# Mutating a minibinder against a RES domain protein

A histidine at the end of a helix marks this site, which also offers several arginines, a tyrosine and a pair of tryptophans. The target is a RES domain-containing protein from the Bacteroidota/Chlorobiota group, possibly a single domain of it, and the binder is a 68-residue miniprotein. All structures and outcomes here come from computation, not from experiment.

Target sequence: MKRARRNTGASLVFGLLIERMTVYRLTKAAYADTAFRGSRGRGRWHEQGIPMVYAADQPATALLETLVHTGRADLVATDYVLFRIKLDEDAHVLTVPDESLPSNWQAWPWPASTQQIGTFWHEQHRSVALSVPSAVVPMQRNMLLNIQHPQFTALTIDGPTPSPVDTRLATDSPSL

Starting binder: ERVTIDLTGMSLDLKQFIDEQILQPELPARRNGNRLELTEALARELFEMVEEYYPDEAGELRRRMRRR

This is the structural model for those sequences.
Amino acid sequence: MKRARRNTGASLVFGLLIERMTVYRLTKAAYADTAFRGSRGRGRWHEQGIPMVYAADQPATALLETLVHTGRADLVATDYVLFRIKLDEDAHVLTVPDESLPSNWQAWPWPASTQQIGTFWHEQHRSVALSVPSAVVPMQRNMLLNIQHPQFTALTIDGPTPSPVDTRLATDSPSL
Amino acid sequence: ERVTIDLTGMSLDLKQFIDEQILQPELPARRNGNRLELTEALARELFEMVEEYYPDEAGELRRRMRRR
């Protein structure tokens, strides 16, 4: 049972964001030319076969999400690049409001509930971008990008820019 | 149960796919260079996707997944 069905109509579970924003994609330098190909696997917010690109609302969120899977020595040895994706006020951006989140949205294995939300949004071409919470940094958001949406090719994408992993951020904490 | 898969010699395209699909937040997987460590359950899911999208490399990946 979706709250949007009771309050706004049966087919709408998304909120509208009407403001300029920048979102960020961190990737290995080796993948720079294919950073926006949209792998057709699966994720928390999409079923297999949907070419989805995930970005983060902040460079720090993207970095933290990388750090949970990468050995510290390997992270330092790997060249990363950052892309900045600008969503101006003409870009259609939706959000999944907190009150619309399935109770199991953070589960592993990834729940069908969140996968269906993102898949439905993508297949319907509802917007070029969808704001969802980050499971790693819950106070922050990730942005799903629909590379098949008509507005995608009109987005301004800056980069690749050499790694945002600033050694001052890494060296300030534990050289102690 | 955890398994370790050696990715040496696999295509860059498959390595990017693995990084994007398996090294997502919350997943029990970790990569260090060409070594991929993950749970057996996640490895089975990875193999299913590789069979579909990278069939020419799936046989070699399956052989490497038998390591424990």

Each round mutates the incumbent, the best design so far, and is compared with it.

## Round 1: Leu42 to Tyr

Leu42 to Tyr, in the binder's second helix, is predicted to boost binding, and the variant becomes the incumbent. Both side chains rest against target Trp108, but an aromatic ring may suit the flat indole better than branched leucine does.

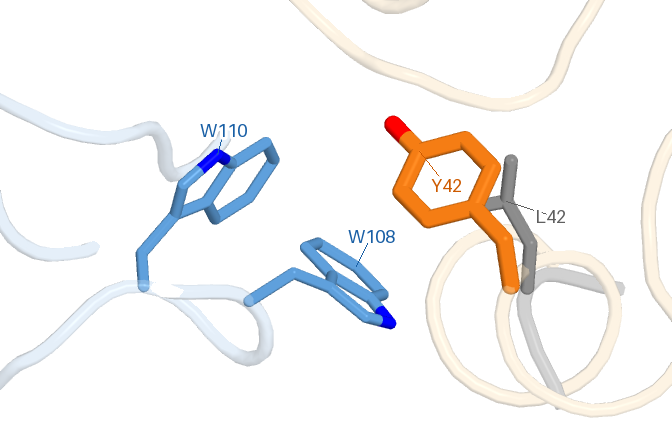
Leu42 to Tyr near target Trp108 and Trp110, with the old side chain gray, the new one orange and target residues blue. Throughout, dashed lines are the polar contacts of just the one model drawn; a bond that most other predictions lack is treated as absent in the text.

## Round 2: Met49 to Glu

With Met49 to Glu, also in the second helix, computed binding goes down, so the incumbent stays. Glutamate keeps methionine's contacts with target Gly41, Arg42 and Gln48, adding a salt bridge to Arg42 and hydrogen bonds to its backbone and to Gln48. Binder Glu52 loses its own bond to Gln48, but the contacts do not clearly explain the decline.

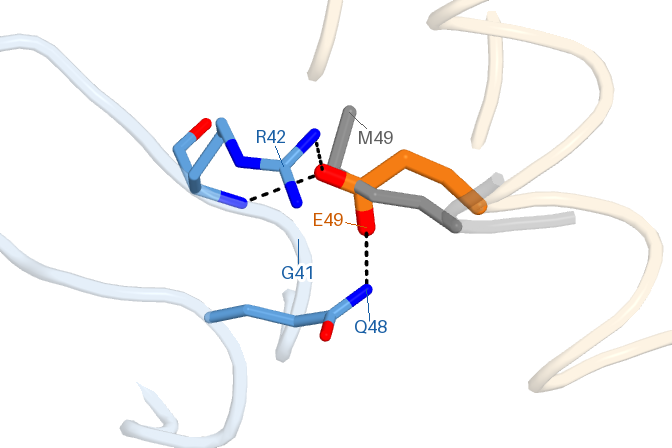
Met49 to Glu beside target Gly41, Arg42 and Gln48.

## Round 3: Asp19 to Asn, Glu26 to Gln, Glu45 to Ile, Glu48 to Pro

Together, these mutations are expected to reduce affinity sharply and are discarded. The variant cannot be placed reliably on the target. The replaced acids formed salt bridges with target Lys28, Arg44 and Arg42, and proline may also disrupt the second helix, so no single cause stands out.

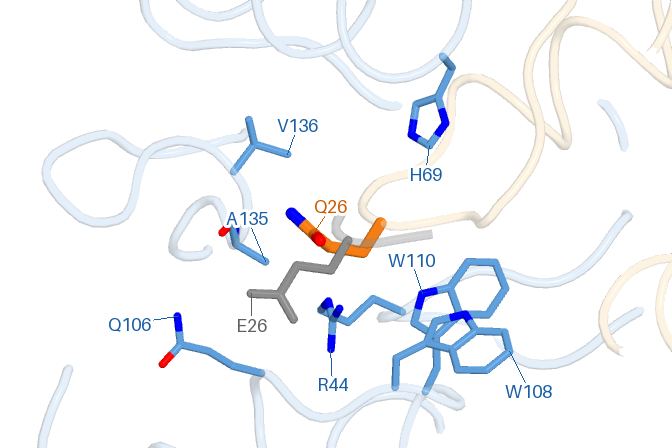
Glu26 to Gln, with target Arg44, Trp108, Trp110 and Ala135.

## Round 4: Glu20 to Lys, Glu26 to Ile, Arg30 to Asn, Arg31 to Phe

Predicted affinity is far lower for this set, which is dropped, and its binding position is uncertain. Binder Glu20 paired with target Arg25 and Arg37, so a lysine there plausibly meets repulsion. The other mutations remove the bridge to target Arg44 and alter the strand beside His69, and may contribute too.

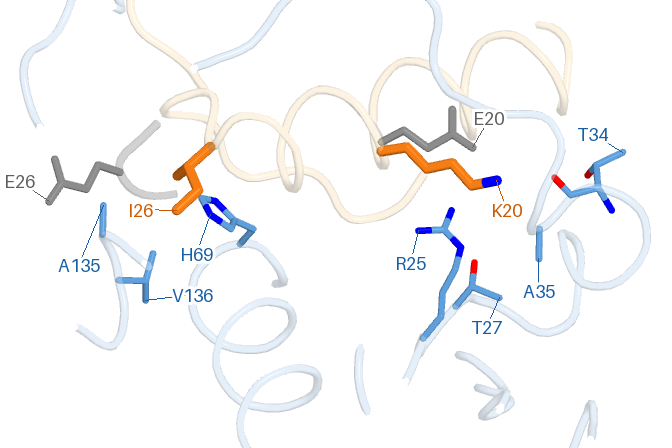
Glu26 to Ile and Glu20 to Lys, overlaid on the earlier pose, with target Arg25, His69 and Ala135.

## Round 5: Arg31 to Gln

Arg31 to Gln, in the binder's second strand, is predicted to diminish binding and is not kept. Backbone bonds to target His69 and Gly71 survive, and a like-charge approach to Lys28 disappears. However, the hydrogen bond to target Tyr31 goes, as does binder Tyr53's bond to the target Gly49 backbone. These losses may outweigh the relief from repulsion.

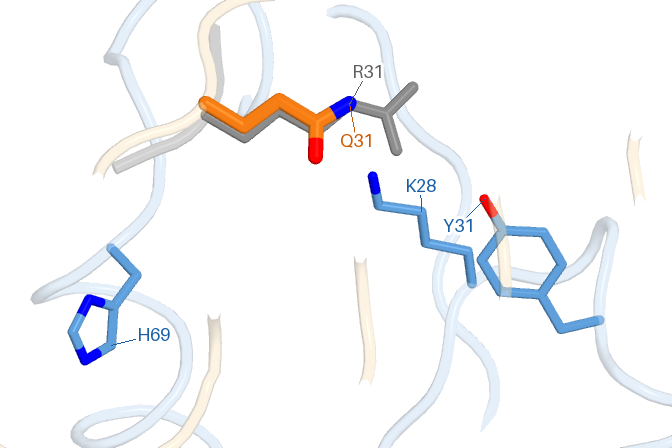
Arg31 to Gln near target Lys28, Tyr31 and His69.

## Round 6: Lys15 to Ile, Asp19 to Ala, Leu27 to Ile, Arg31 to Asn

Computed binding goes down steeply with this combination, which yields no dependable complex and is set aside. Alanine cannot reproduce Asp19's bonds to target Lys28 and Tyr31. Binder Lys15 and Arg31 also bonded to Tyr31, and Leu27 lay against the target tryptophans, so the damage could be shared.

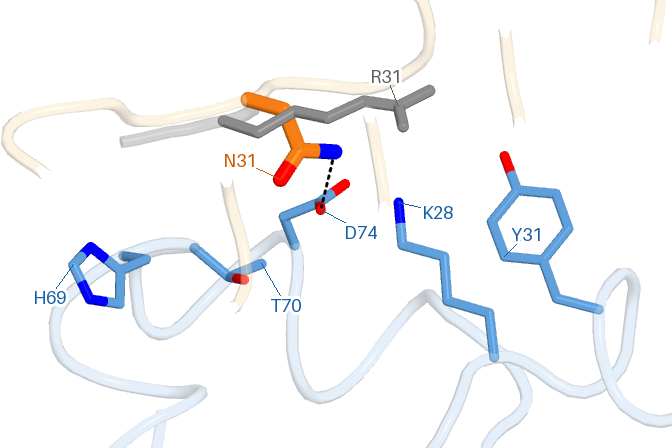
Arg31 to Asn, with target Lys28, Tyr31, His69 and Asp74.

## Round 7: Gln16 to Tyr, Leu23 to Met

This pair in the first helix is expected to reduce affinity, and the incumbent stands. Tyr16 retains the contacts with target Tyr31, Arg37 and the Thr34 backbone, but not the bond to Thr34's side chain. Met23 adds contact with target Thr66, while binder Asp13 and Glu20 each lose an interaction with Arg37. The bulky ring may unsettle this polar network.

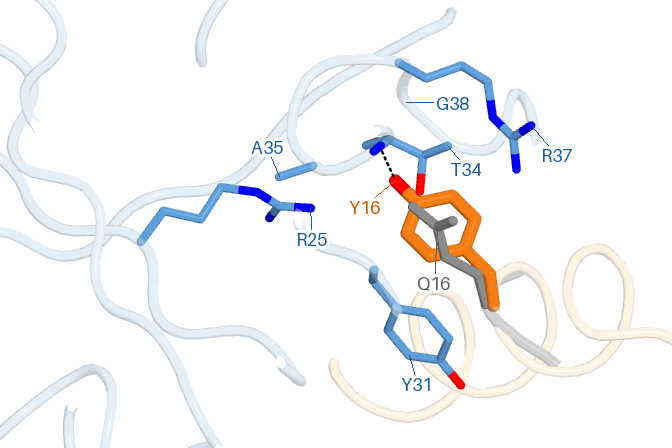
Gln16 to Tyr among target Tyr31, Thr34 and Arg37.

## Round 8: Asp13 to Asn, Pro25 to Asn, Glu45 to Ala, Tyr54 to Gly

Predicted affinity is lower with these mutations, and none is retained. Asn25 leaves target Val136 for Arg42, Gly43, Trp108 and Trp110. Meanwhile, Asn13 only hydrogen-bonds to target Arg37 where aspartate formed a salt bridge, and Ala45 gives up its bridge to Arg42. Weaker charge pairing is a possible cause, since binder Tyr54 had little contact to lose.

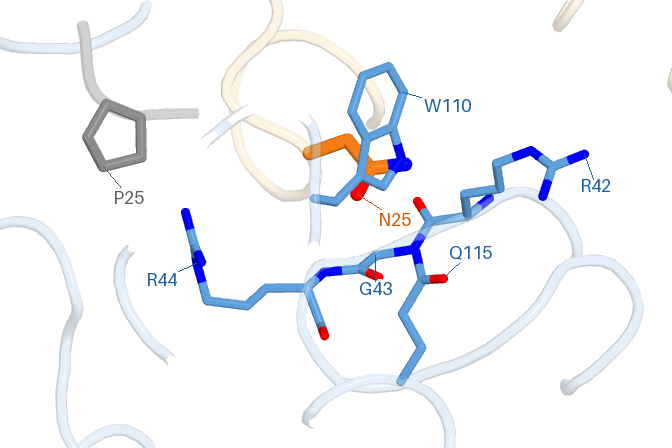
Pro25 to Asn, with the old binder overlaid on the new pose, near target Arg42, Gly43 and Trp110.

## Round 9: Arg30 to Lys

Arg30 to Lys leaves computed binding essentially unchanged and is not adopted. Lysine still lies against target His69 and also reaches Thr70, suggesting that this strand position does not need arginine specifically.

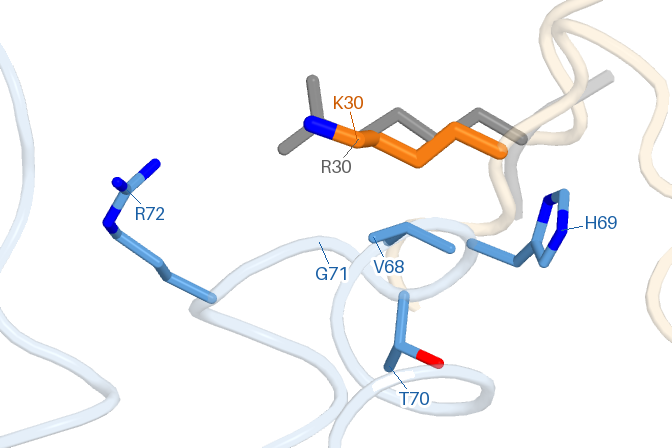
Arg30 to Lys beside target His69, Thr70 and Gly71.

## Round 10: Pro25 to Ser, Glu26 to Thr, Leu27 to Met, Met49 to Glu

These mutations are predicted to boost binding, and all enter the incumbent. At the end of the first helix, Ser25 trades target Val136 for Trp110, to which its backbone bonds. In the following loop, Thr26 replaces the salt bridge to target Arg44 with a hydrogen bond and touches Ala135. Met27 leaves Trp108, keeps Trp110 and bonds through its backbone to His69.

Glu49 again bridges to target Arg42. Because it was unfavorable alone, the gain probably comes from the remodelled segment or from the combination.

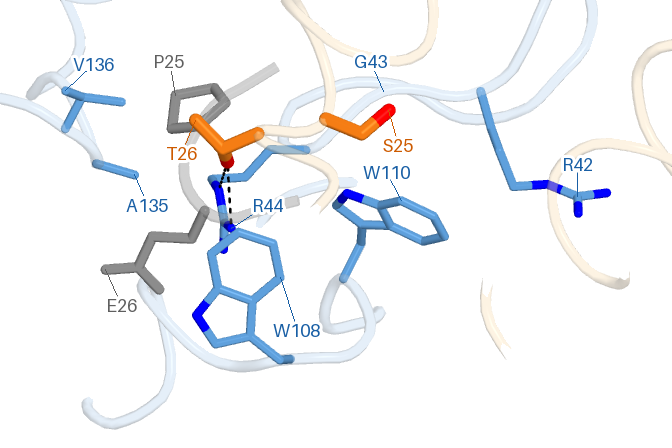
Glu26 to Thr and Pro25 to Ser, with target Arg44, Trp110, Ala135 and Val136.

## Round 11: Asn34 to Asp, Ala41 to Glu

Predicted affinity holds about level with this pair, which is not carried forward. Neither binder position has lasting target contact before or after, so the added charges apparently find no partner.

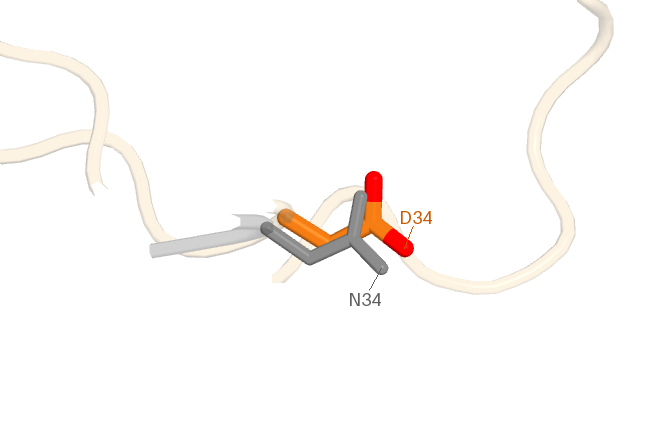
Asn34 to Asp, with no target residue near enough to draw.

## Round 12: Gln16 to Pro

Gln16 to Pro is predicted to diminish binding severely and is rejected. No trustworthy pose emerges. Glutamine sat between target Tyr31 and Arg37 and hydrogen-bonded to Thr34. Proline lacks those side-chain donors and probably distorts the first helix as well.

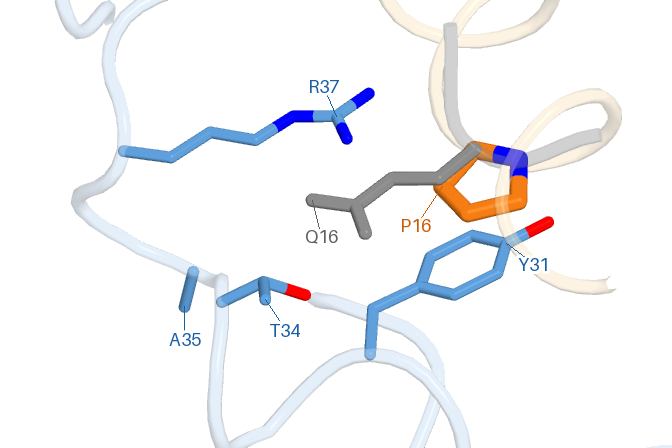
Gln16 to Pro, overlaid on the earlier pose, with target Tyr31, Thr34 and Arg37.

## Round 13: Gln24 to Thr, Tyr54 to Trp

Computed binding goes down with these mutations, leaving the incumbent in place. Thr24 still touches target Tyr54 but loses glutamine's bonds to the Gly41 and Arg44 backbones, and binder Glu20 loses its bridge to Arg37. Binder position 54 is peripheral with either ring, so the shorter side chain at 24 is the likelier cause.

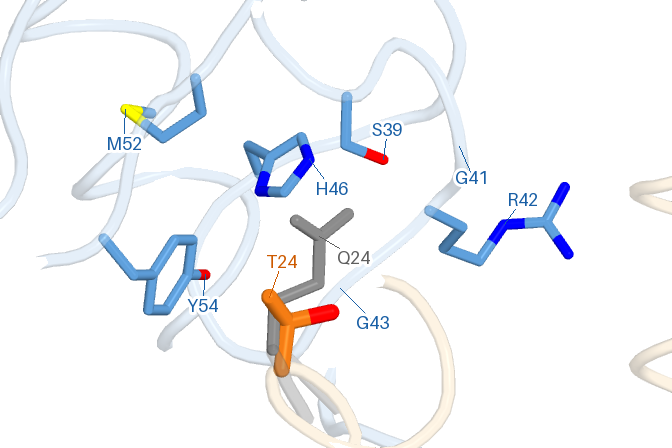
Gln24 to Thr, with target Gly41, Arg42, His46 and Tyr54.

## Round 14: Ser25 to Ala, Arg30 to Tyr, Glu48 to Gln, Tyr53 to Trp

This set is expected to leave affinity much the same and is not kept. Ala25 still touches target Trp110, and Tyr30 keeps Thr70 and Gly71 while leaving His69. Binder Gln48 forfeits a bridge to target Arg42, and Trp53 lies against Arg40 and Gly49 without tyrosine's bonds to their backbones. These positions seem tolerant, although opposing effects could cancel.

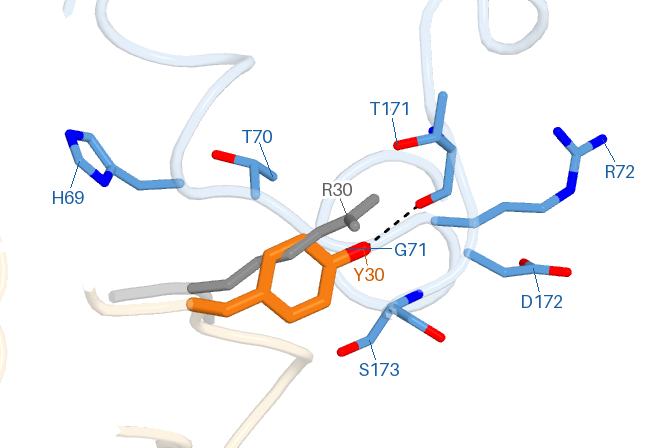
Arg30 to Tyr near target His69, Thr70 and Gly71.

## Round 15: Lys15 to Gln, Gln21 to Leu

Predicted affinity is higher with this first-helix pair, which joins the incumbent. Gln15 preserves the backbone bond to target Tyr31. Leu21 exchanges a hydrogen bond to the target Arg42 backbone for nonpolar contact with that residue and still covers Gly41, while binder Gln24 gains a bond to the same backbone. A closer fit may help, as may removing a positive charge facing a basic site, but the two mutations are not tested separately.

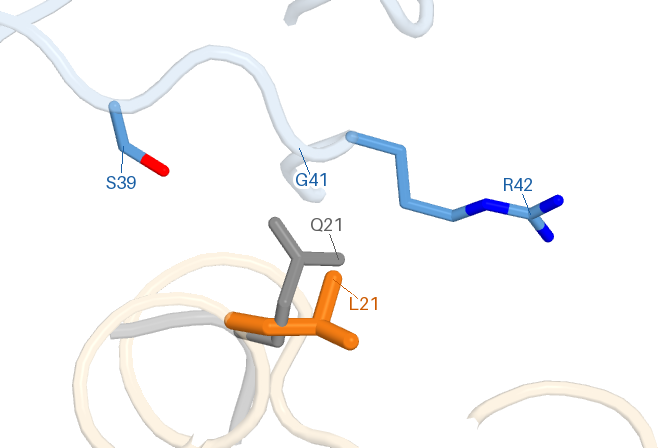
Gln21 to Leu against target Ser39, Gly41 and Arg42.

## Round 16: Ile22 to Leu, Gln24 to Gly, Ala29 to Val, Arg30 to Lys

This combination is expected to reduce affinity and is discarded. Leu22, Val29 and Lys30 all stay in contact with target His69. Gly24, however, loses glutamine's network with target Ser39, Gly41, Arg42 and Arg44, and binder Ser25 leaves Gly43 and Trp110. As with threonine, shortening position 24 is the leading suspect.

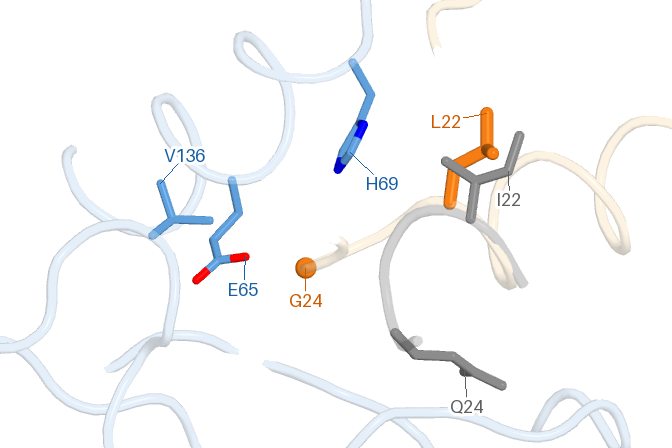
Gln24 to Gly and Ile22 to Leu, with the old binder overlaid on the new pose, near target Glu65, His69 and Val136.

## The final design

The best design comes from round 15 and also carries the mutations of rounds 1 and 10. Its predicted affinity is far higher than that of the start, and its interface is modelled with confidence.

Final binder: ERVTIDLTGMSLDLQQFIDELILQSTMPARRNGNRLELTEAYARELFEEVEEYYPDEAGELRRRMRRR

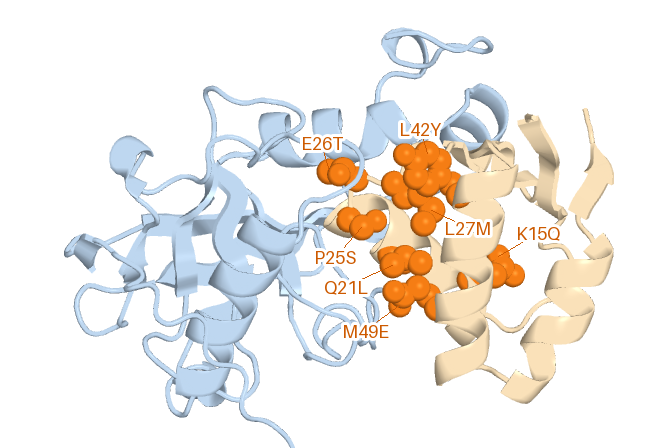
The final complex, with the target pale blue, the binder pale orange and side chains that differ from the start as orange spheres.

## What the target wants

The predictions favor acids at binder positions 13, 19 and 20, facing target Arg37, Lys28 and Arg25, and at 45, facing Arg42, although these are tested only in combinations. Glutamine suits position 16, beside target Thr34, and position 24, which reaches into the loop from Ser39 to Arg44. Arginine is preferred over glutamine at 31, on the strand that bonds to target His69 and Gly71.

Near the target tryptophans, the predictions favor tyrosine at binder position 42 and the segment Ser25, Thr26 and Met27, with Glu49 supported only in that company. Leu21 against target Gly41 and Arg42 is favored together with Gln15, while position 30 accepts varied side chains. The changes to avoid are proline within the helices, short side chains at 24, and neutralizing or reversing the acids that meet this basic surface, with positions 26 and 48 as tolerated exceptions.